Interviewer: The target is a polymerase beta nucleotidyltransferase domain-containing protein from Halobacteroidaceae.

Target sequence: MNLNIYNEKIKDICEKEGIELMGVFGSVARGEEKDNSDIDIIIKYKKSDKSLFDLIRLENELTKLFGRKVDLLTDNSISPYIIDNVEKDLKLLYS

Starting nanobody, numbered sequentially: DVQLQASGGGSVQAGGSLRLSCVASQNLTNFIYVGWYRQVPGSQRERVALILLSTISYAGSVEGRFTISRDNAKNSIYLQMNNLKPEDSAVYYCRARGFGDYWGQGTQVTVSS

Structure prediction before any mutation:
Amino acid sequence: MNLNIYNEKIKDICEKEGIELMGVFGSVARGEEKDNSDIDIIIKYKKSDKSLFDLIRLENELTKLFGRKVDLLTDNSISPYIIDNVEKDLKLLYS
Amino acid sequence: DVQLQASGGGSVQAGGSLRLSCVASQNLTNFIYVGWYRQVPGSQRERVALILLSTISYAGSVEGRFTISRDNAKNSIYLQMNNLKPEDSAVYYCRARGFGDYWGQGTQVTVSS
């Protein structure tokens, strides 16, 4: 899946939502996704004032944009398992 | 076109300390993660320490002895290595990942017993 076709819309969303960084990891980042694979997205907000509702709203907006379910992670939800996967696959979409 | 320049390696006796530095040619805010890796001849390069966003992770063999940090104002990544052991001897490489995946040239650390 080529996420580069969404670059301008990703920029618009990130600016609107106050996102400092957005990256993709997992099978989509490797180009190994199956037809209904989720898109694993990790973000950092500029400010630490975002609610769970803000995260759900963003996740839904990205899901509509990509036409696939987005699993959205922040730096507060990073586990040791995620670190190993992110290290292997992570690609930056916005900064 | 991103360059990482690693420095601070050298020879030290066991129990000693060294501080590694890695200077990036671009702002560190352009990278989603930074880290330090090490390699001994004949082995695969192994992760020593990583900063992913605000999360820090260490290899078990160095936890409590090594500290990774970064200074965005100086575009620099550091590895403070305390209580060094002979098994810490290796070439140490810094890494930064953003739109691309960049590695420093390495700096040799040699710990003598």

Designer: All structures and binding changes here are computational predictions, not observations.

Interviewer: The first round is Leu52His + Phe99Ser. The binder's Leu52, in CDR2, packs against target Ile78 and Val86, and Phe99, in CDR3, against target Leu92, Leu93 and Tyr94. Is this a stronger or a weaker candidate?

Designer: Much weaker, the predictions say, with no reliable pose. Both mutations put polar groups against hydrophobic surface, which probably hurts, though their effects can't be separated. The start remains the working design.

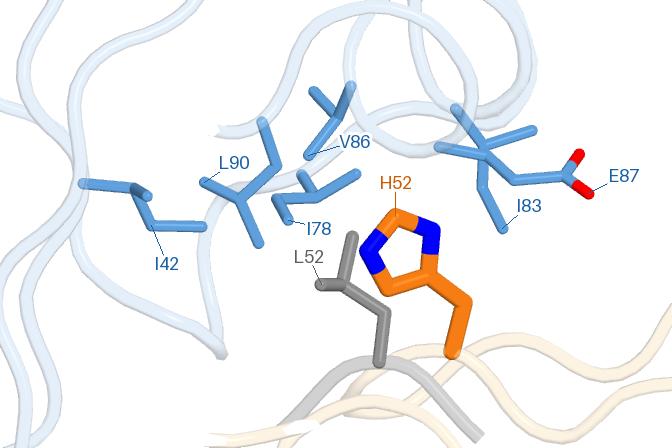
Leu52His near target Ile78 and Val86, with the old side chain gray, the new one orange and target residues blue. Dashes in these pictures mark polar contacts in a single prediction; some don't hold up in repeat predictions, and the text doesn't count them.

Interviewer: Next is Leu53Tyr + Gly98Asp + Phe99Tyr. Binder Leu53 lies against target Ile42, Lys44 and Asp75, Gly98 makes a backbone hydrogen bond with target Leu92, and Phe99 is alongside. Is it worth pursuing?

Designer: No, it is predicted to bind far worse, and its placement is uncertain. Tyrosine might crowd position 53, or aspartate might disturb the backbone pairing at 98.

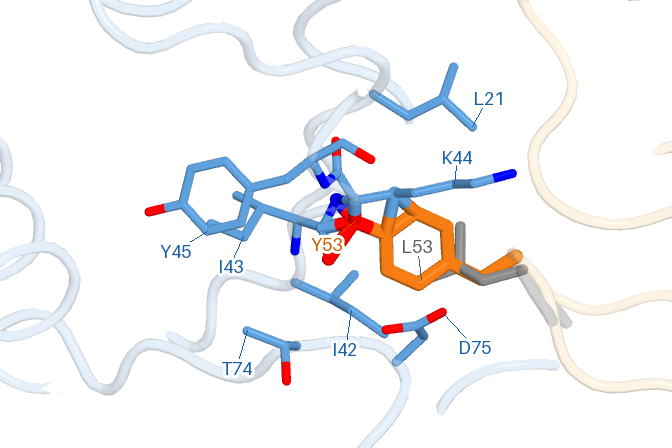
Leu53Tyr near target Ile42, Lys44 and Asp75.

Interviewer: In CDR3, Arg95 forms a salt bridge with target Glu87, and Phe99 covers the target's last strand. Say whether Arg95Lys + Phe99Tyr raises binding.

Designer: It doesn't; predicted binding is about flat, so the working design stays. Lys95 only grazes Glu87, and Tyr99 packs only on Leu92. Binder Leu53 gains target Leu21 while other packing fades. The salt bridge may be dispensable, and tyrosine at 99 seems unlikely to explain the previous round alone.

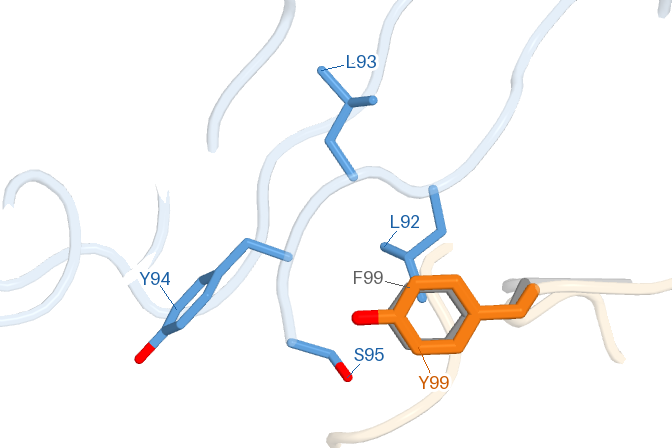
Phe99Tyr beside target Leu92, Leu93 and Tyr94.

Interviewer: Leu52Asp + Leu53Ile changes both CDR2 leucines, which rest on target Ile78 and Val86, and on Ile42, Lys44 and Asp75, respectively. Sort it: stronger binder, weaker binder or no change.

Designer: A much weaker binder by prediction, without a dependable pose. Burying a charge among hydrophobic side chains is costly, so I suspect Asp52, but Ile53 may contribute.

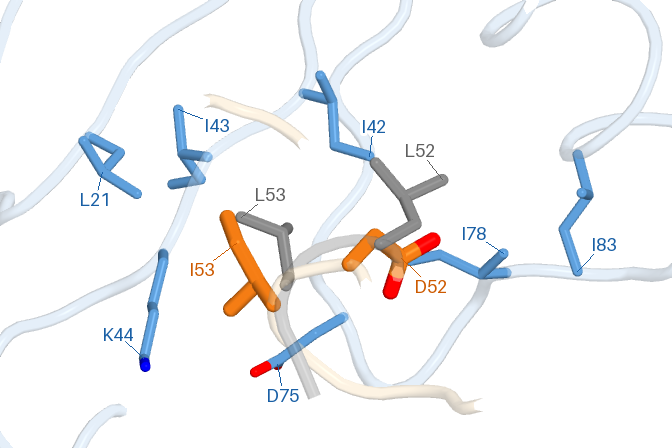
Leu52Asp + Leu53Ile laid onto the earlier pose, near target Ile42, Asp75 and Ile78.

Interviewer: Now Ile32Thr + Gly98Asn + Phe99Tyr. Ile32, in CDR1, touches target Leu21, Leu90 and Leu92, and both CDR3 residues also meet Leu92. Determine whether binding rises.

Designer: No, predicted binding falls steeply, and no trustworthy complex emerges. Threonine offers those leucines less hydrophobic surface, and position 98 may need glycine's flexibility. Either could be responsible.

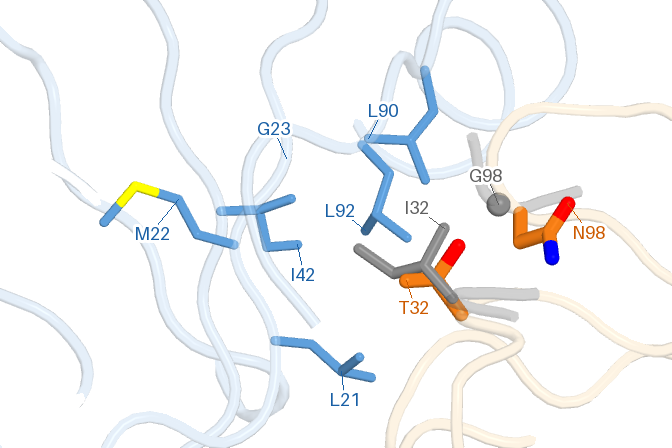
Ile32Thr + Gly98Asn near target Leu21, Leu90 and Leu92.

Interviewer: Tyr33, also in CDR1, packs against target Glu87 and Leu90. Would Tyr33Phe be stronger or weaker?

Designer: Stronger, the predictions suggest, and it becomes the working design. Phe33 keeps those contacts and adds target Val86. The hydroxyl has no evident hydrogen bond to the target, so removing it probably lets the ring settle against the helix more easily.

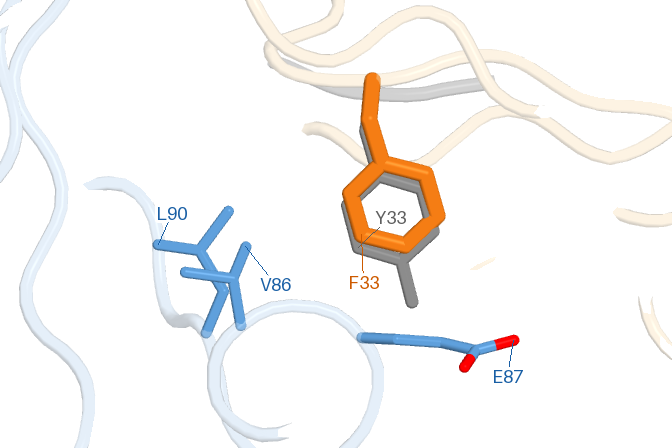
Tyr33Phe beside target Val86, Glu87 and Leu90.

Interviewer: Consider Asn30Lys + Ile32Phe. Binder Asn30 just brushes target Leu92 and Ser95, while Ile32 sits among the three target leucines. Worth pursuing?

Designer: Yes, it is expected to bind better, and both mutations join the working design. Phe32 keeps the leucines and reaches target Met22 and Ile42, while binder Leu52 loses Ile42. Lys30 stays peripheral. The ring plausibly fills the hydrophobic patch more fully, but this pair doesn't isolate its contribution.

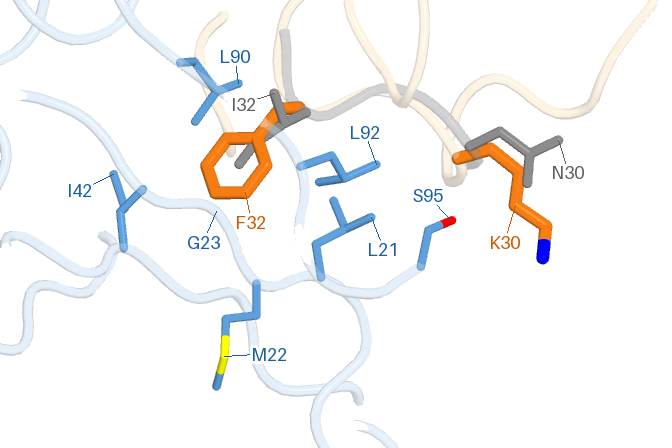
Asn30Lys + Ile32Phe near target Leu21, Met22, Ile42, Leu90 and Leu92.

Interviewer: Ser54, in CDR2, hydrogen-bonds to target Asp75, including through backbone. Say whether Ser54Tyr raises binding.

Designer: It doesn't; it lowers predicted binding. Tyr54 merely leans on Asp75, the hydrogen bonds are gone, and binder Phe99 loses target Tyr94. A short side chain probably places its hydroxyl where the carboxylate can use it, which tyrosine cannot.

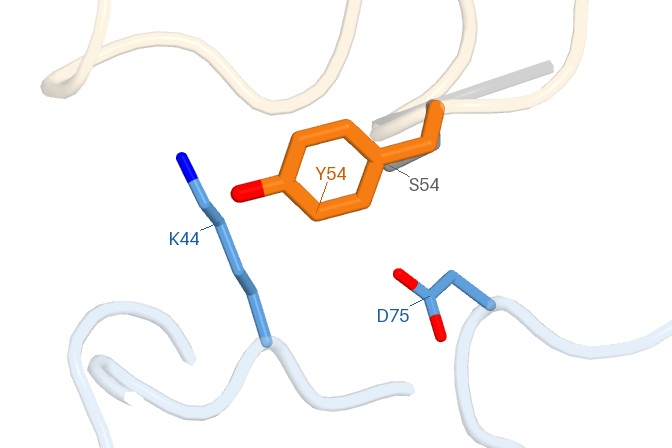
Ser54Tyr beside target Lys44 and Asp75.

Interviewer: Binder Thr29 skims target Glu20 and Leu21, and Leu52 now rests on target Ile83 and Val86. Which bin does Thr29Arg + Leu52Phe fall into?

Designer: Weaker binder, by a large predicted margin. Arg29 forms no salt bridge with Glu20. Phe52 spreads across target Ile42, Ile78, Val86 and Leu90, but binder Phe32 loses Leu21 and Ile42. The two rings may compete for space, so extra contacts at one position needn't improve the whole.

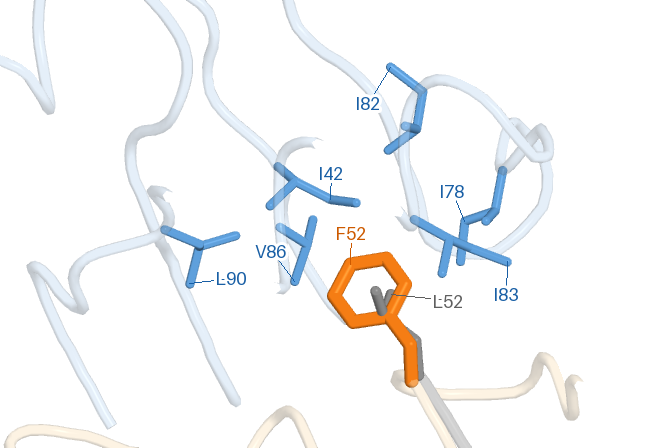
Leu52Phe among target Ile42, Ile78, Val86 and Leu90.

Interviewer: Then comes Phe31Leu + Leu52Val + Thr55Val. Binder Phe31 hardly meets target Leu21, Leu52 lies on Ile83 and Val86, and Thr55 on Ile78. Does binding rise?

Designer: Yes, it rises in the predictions, and all three enter the working design. Leu31 remains marginal, Val52 keeps Ile83, and Val55 keeps Ile78. Binder Phe33 picks up target Val86, Leu53 reaches Leu21, and Arg97 bonds to the Glu87 backbone, though Ser54 loses its backbone bond to Asp75. A smaller residue at 52 may give its neighbours room, and swapping a hydroxyl for a methyl at 55 should suit Ile78. No single mutation can take the credit.

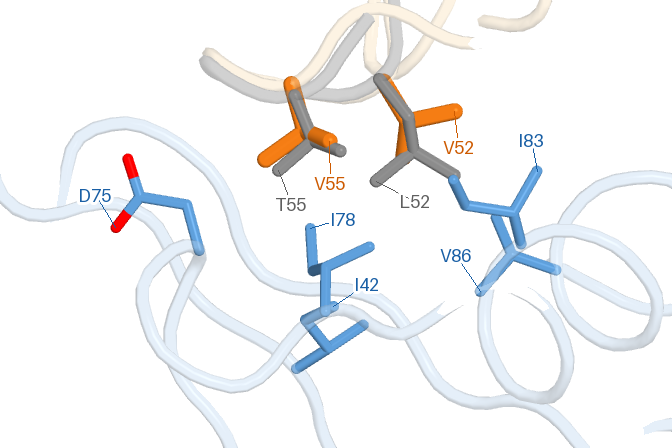
Leu52Val + Thr55Val near target Ile78, Ile83 and Val86.

Interviewer: Binder Lys30 lightly touches target Leu21, Leu92 and Ser95, and Leu31 only Leu21. Is Lys30Leu + Leu31Tyr a stronger or a weaker candidate?

Designer: Far weaker, as modelled. Both new residues stay at the edge. Elsewhere, binder Leu53 loses Leu21 and Arg97 loses its bond to the Glu87 backbone, while Phe99 gains Leu93. The local contacts don't explain so large a drop.

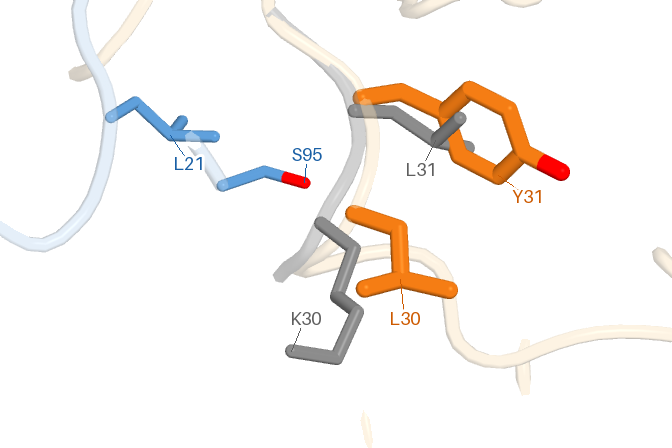
Lys30Leu + Leu31Tyr near target Leu21 and Ser95.

Interviewer: The binder's Phe32 now nestles against target Ile42, Val86, Leu90 and Leu92. Is Phe32Trp worth pursuing?

Designer: No, computed binding is much worse. Trp32 keeps the leucines but trades Ile42 and Val86 for Glu87. Binder Phe33 loses Val86, and framework Tyr37 loses its hydrogen bond and packing with Glu87. Tryptophan seems too large for this spot, displacing its neighbours.

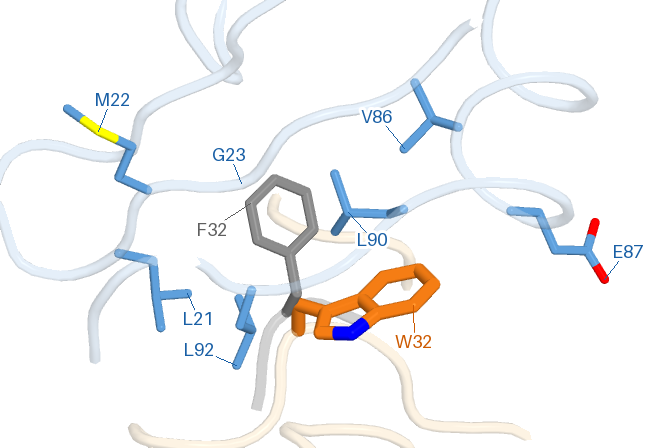
Phe32Trp among target Val86, Glu87, Leu90 and Leu92.

Interviewer: Say whether Lys30Gly raises binding, given the lysine's light contact with target Leu21, Leu92 and Ser95.

Designer: It doesn't; binding is predicted to drop. Gly30 brushes the same residues, while binder Arg97 exchanges its Glu87 backbone bond for packing on Leu90. Lysine might help shape the loop or supply useful charge, but its direct contacts don't tell us.

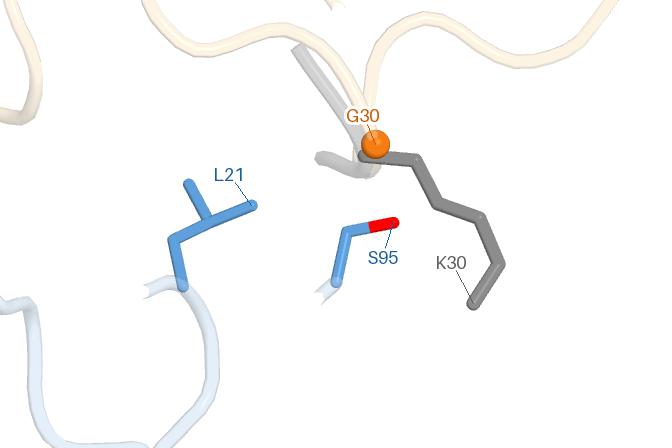
Lys30Gly near target Leu21 and Ser95.

Interviewer: Arg97, in CDR3, hydrogen-bonds to the backbone of target Glu87 and Leu90. Sort Arg97Glu.

Designer: A far weaker predicted binder. Glu97 makes neither bond and scarcely reaches Leu90. Arginine can donate hydrogen bonds to carbonyls exposed at the end of the target's helix. Glutamate cannot, and the nearby acidic residues probably repel it.

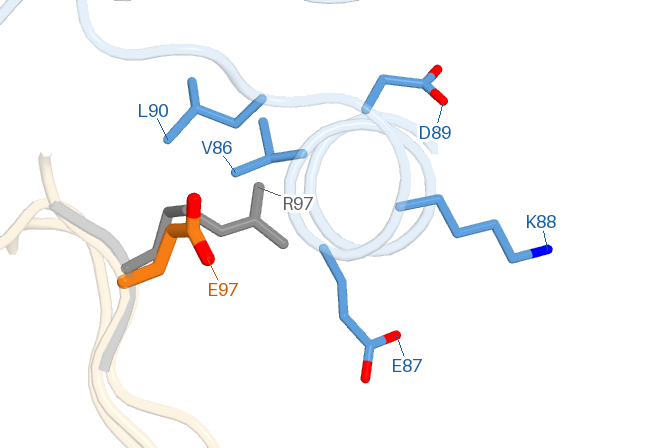
Arg97Glu near target Glu87, Asp89 and Leu90.

Interviewer: Take Leu31Val + Ser54Thr + Phe99Val. Binder Leu31 grazes target Leu21, Ser54 bonds to Asp75, and Phe99 covers Leu92 and Tyr94. Determine whether binding rises.

Designer: No, the prediction is that it falls. Val31 is still peripheral and Thr54 preserves the hydrogen bond, but Val99 no longer reaches Tyr94. The shorter side chain at 99 is a plausible cause, although several other contacts shift, including loss of Arg97's bond to Glu87.

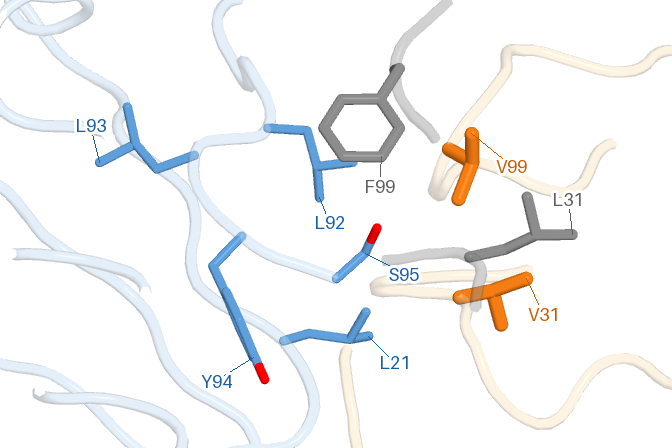
Leu31Val + Phe99Val near target Leu21, Leu92 and Tyr94.

Interviewer: Would Lys30Val, replacing that lysine at the fringe of target Leu21, Leu92 and Ser95, be stronger or weaker?

Designer: Weaker, by prediction. Val30 adds no real packing, and binder Arg97 shifts just as it does with glycine. Since both replacements lose ground, lysine seems to contribute something indirect, perhaps attraction to the acidic groups nearby.

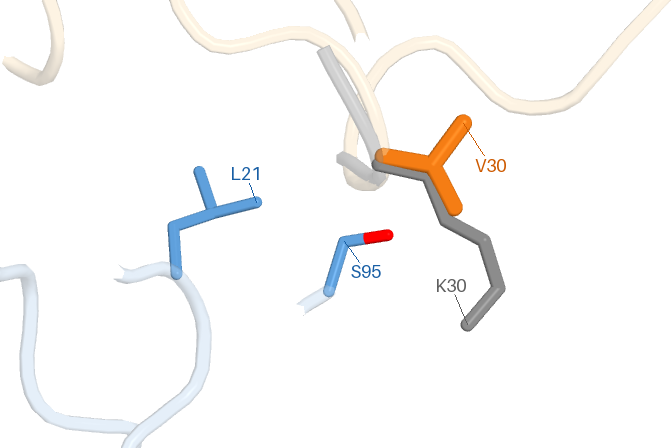
Lys30Val near target Leu21 and Ser95.

Interviewer: In Lys30Gly + Leu31His + Leu50Pro, the first two binder residues skim target Leu21, while Leu50, in CDR2, packs against target Glu87. Is it worth pursuing?

Designer: No, it is expected to bind far worse. Gly30 and His31 stay marginal, and Pro50 almost loses Glu87. Binder Phe32 and Phe33 both come away from Val86, and Phe32 from Ile42, despite some new packing elsewhere. Glycine is already unfavorable alone, and proline may add to that by distorting the backbone.

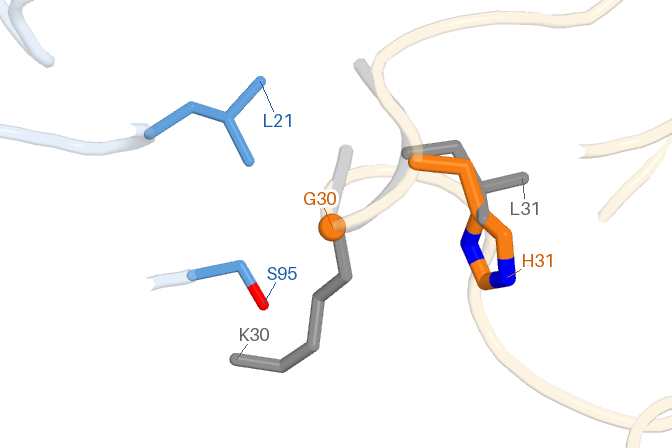
Lys30Gly + Leu31His near target Leu21 and Ser95.

Interviewer: With binder Ser54 bonded to target Asp75 and Phe99 on Leu92 and Tyr94, say whether Ser54Lys + Phe99Leu raises binding.

Designer: It doesn't; it sharply lowers computed binding. Lys54 forms a salt bridge with Asp75, but Leu99 only skims Leu92 and Ser95. Binder Phe32 shifts from Val86 toward Met22 and Gly23, and Arg97 loses its bond to Glu87. The salt bridge apparently cannot offset these losses, though neither mutation is isolated.

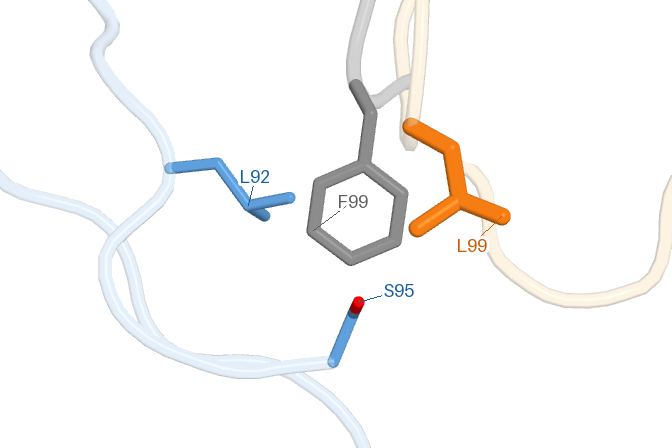
Phe99Leu near target Leu92 and Ser95, with the old binder laid onto the new pose.

Interviewer: Which design is best overall?

Designer: The working design from round ten, carrying Asn30Lys + Phe31Leu + Ile32Phe + Tyr33Phe + Leu52Val + Thr55Val. It is predicted to bind far better than the start, with a confidently modelled interface.

Its sequence: DVQLQASGGGSVQAGGSLRLSCVASQNLTKLFFVGWYRQVPGSQRERVALIVLSVISYAGSVEGRFTISRDNAKNSIYLQMNNLKPEDSAVYYCRARGFGDYWGQGTQVTVSS

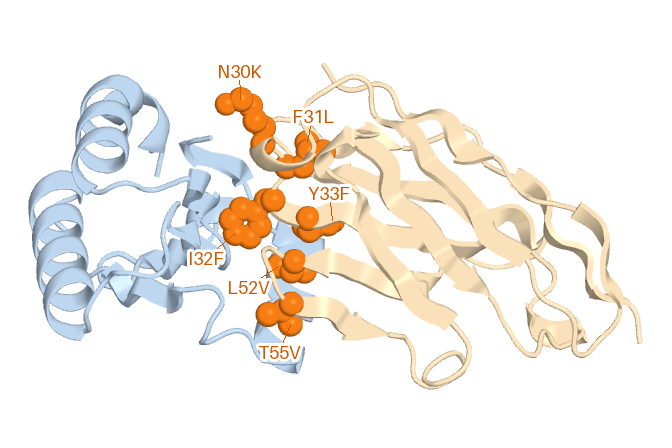
The whole final complex, with the target pale blue, the binder pale orange and side chains that differ from the start as orange spheres.

Interviewer: What does this target want from a binder?

Designer: The predictions favor closely fitted hydrophobic side chains. Phenylalanines at binder positions 32 and 33 cover the patch around target Ile42, Val86, Leu90 and Leu92. In CDR2, Val52, Leu53 and Val55 extend that cover to target Ile83, Leu21 and Ile78. An aromatic ring at 99 lies along the target's last strand.

Around that core, they favor Ser54 bonding to target Asp75, Arg97 bonding to the target's backbone, and Lys30, for reasons the contacts leave unclear. Binder Tyr37, Arg47 and Arg95 engage target Glu87, with Arg47 also reaching Asp84, although lysine at 95 appears tolerated.

They disfavor tryptophan at 32, tyrosine at 54, glutamate at 97, and glycine or valine at 30. Less certainly, because these come only in combinations, avoid polar or bulky residues at 52, proline at 50, replacing Gly98 and giving up the ring at 99.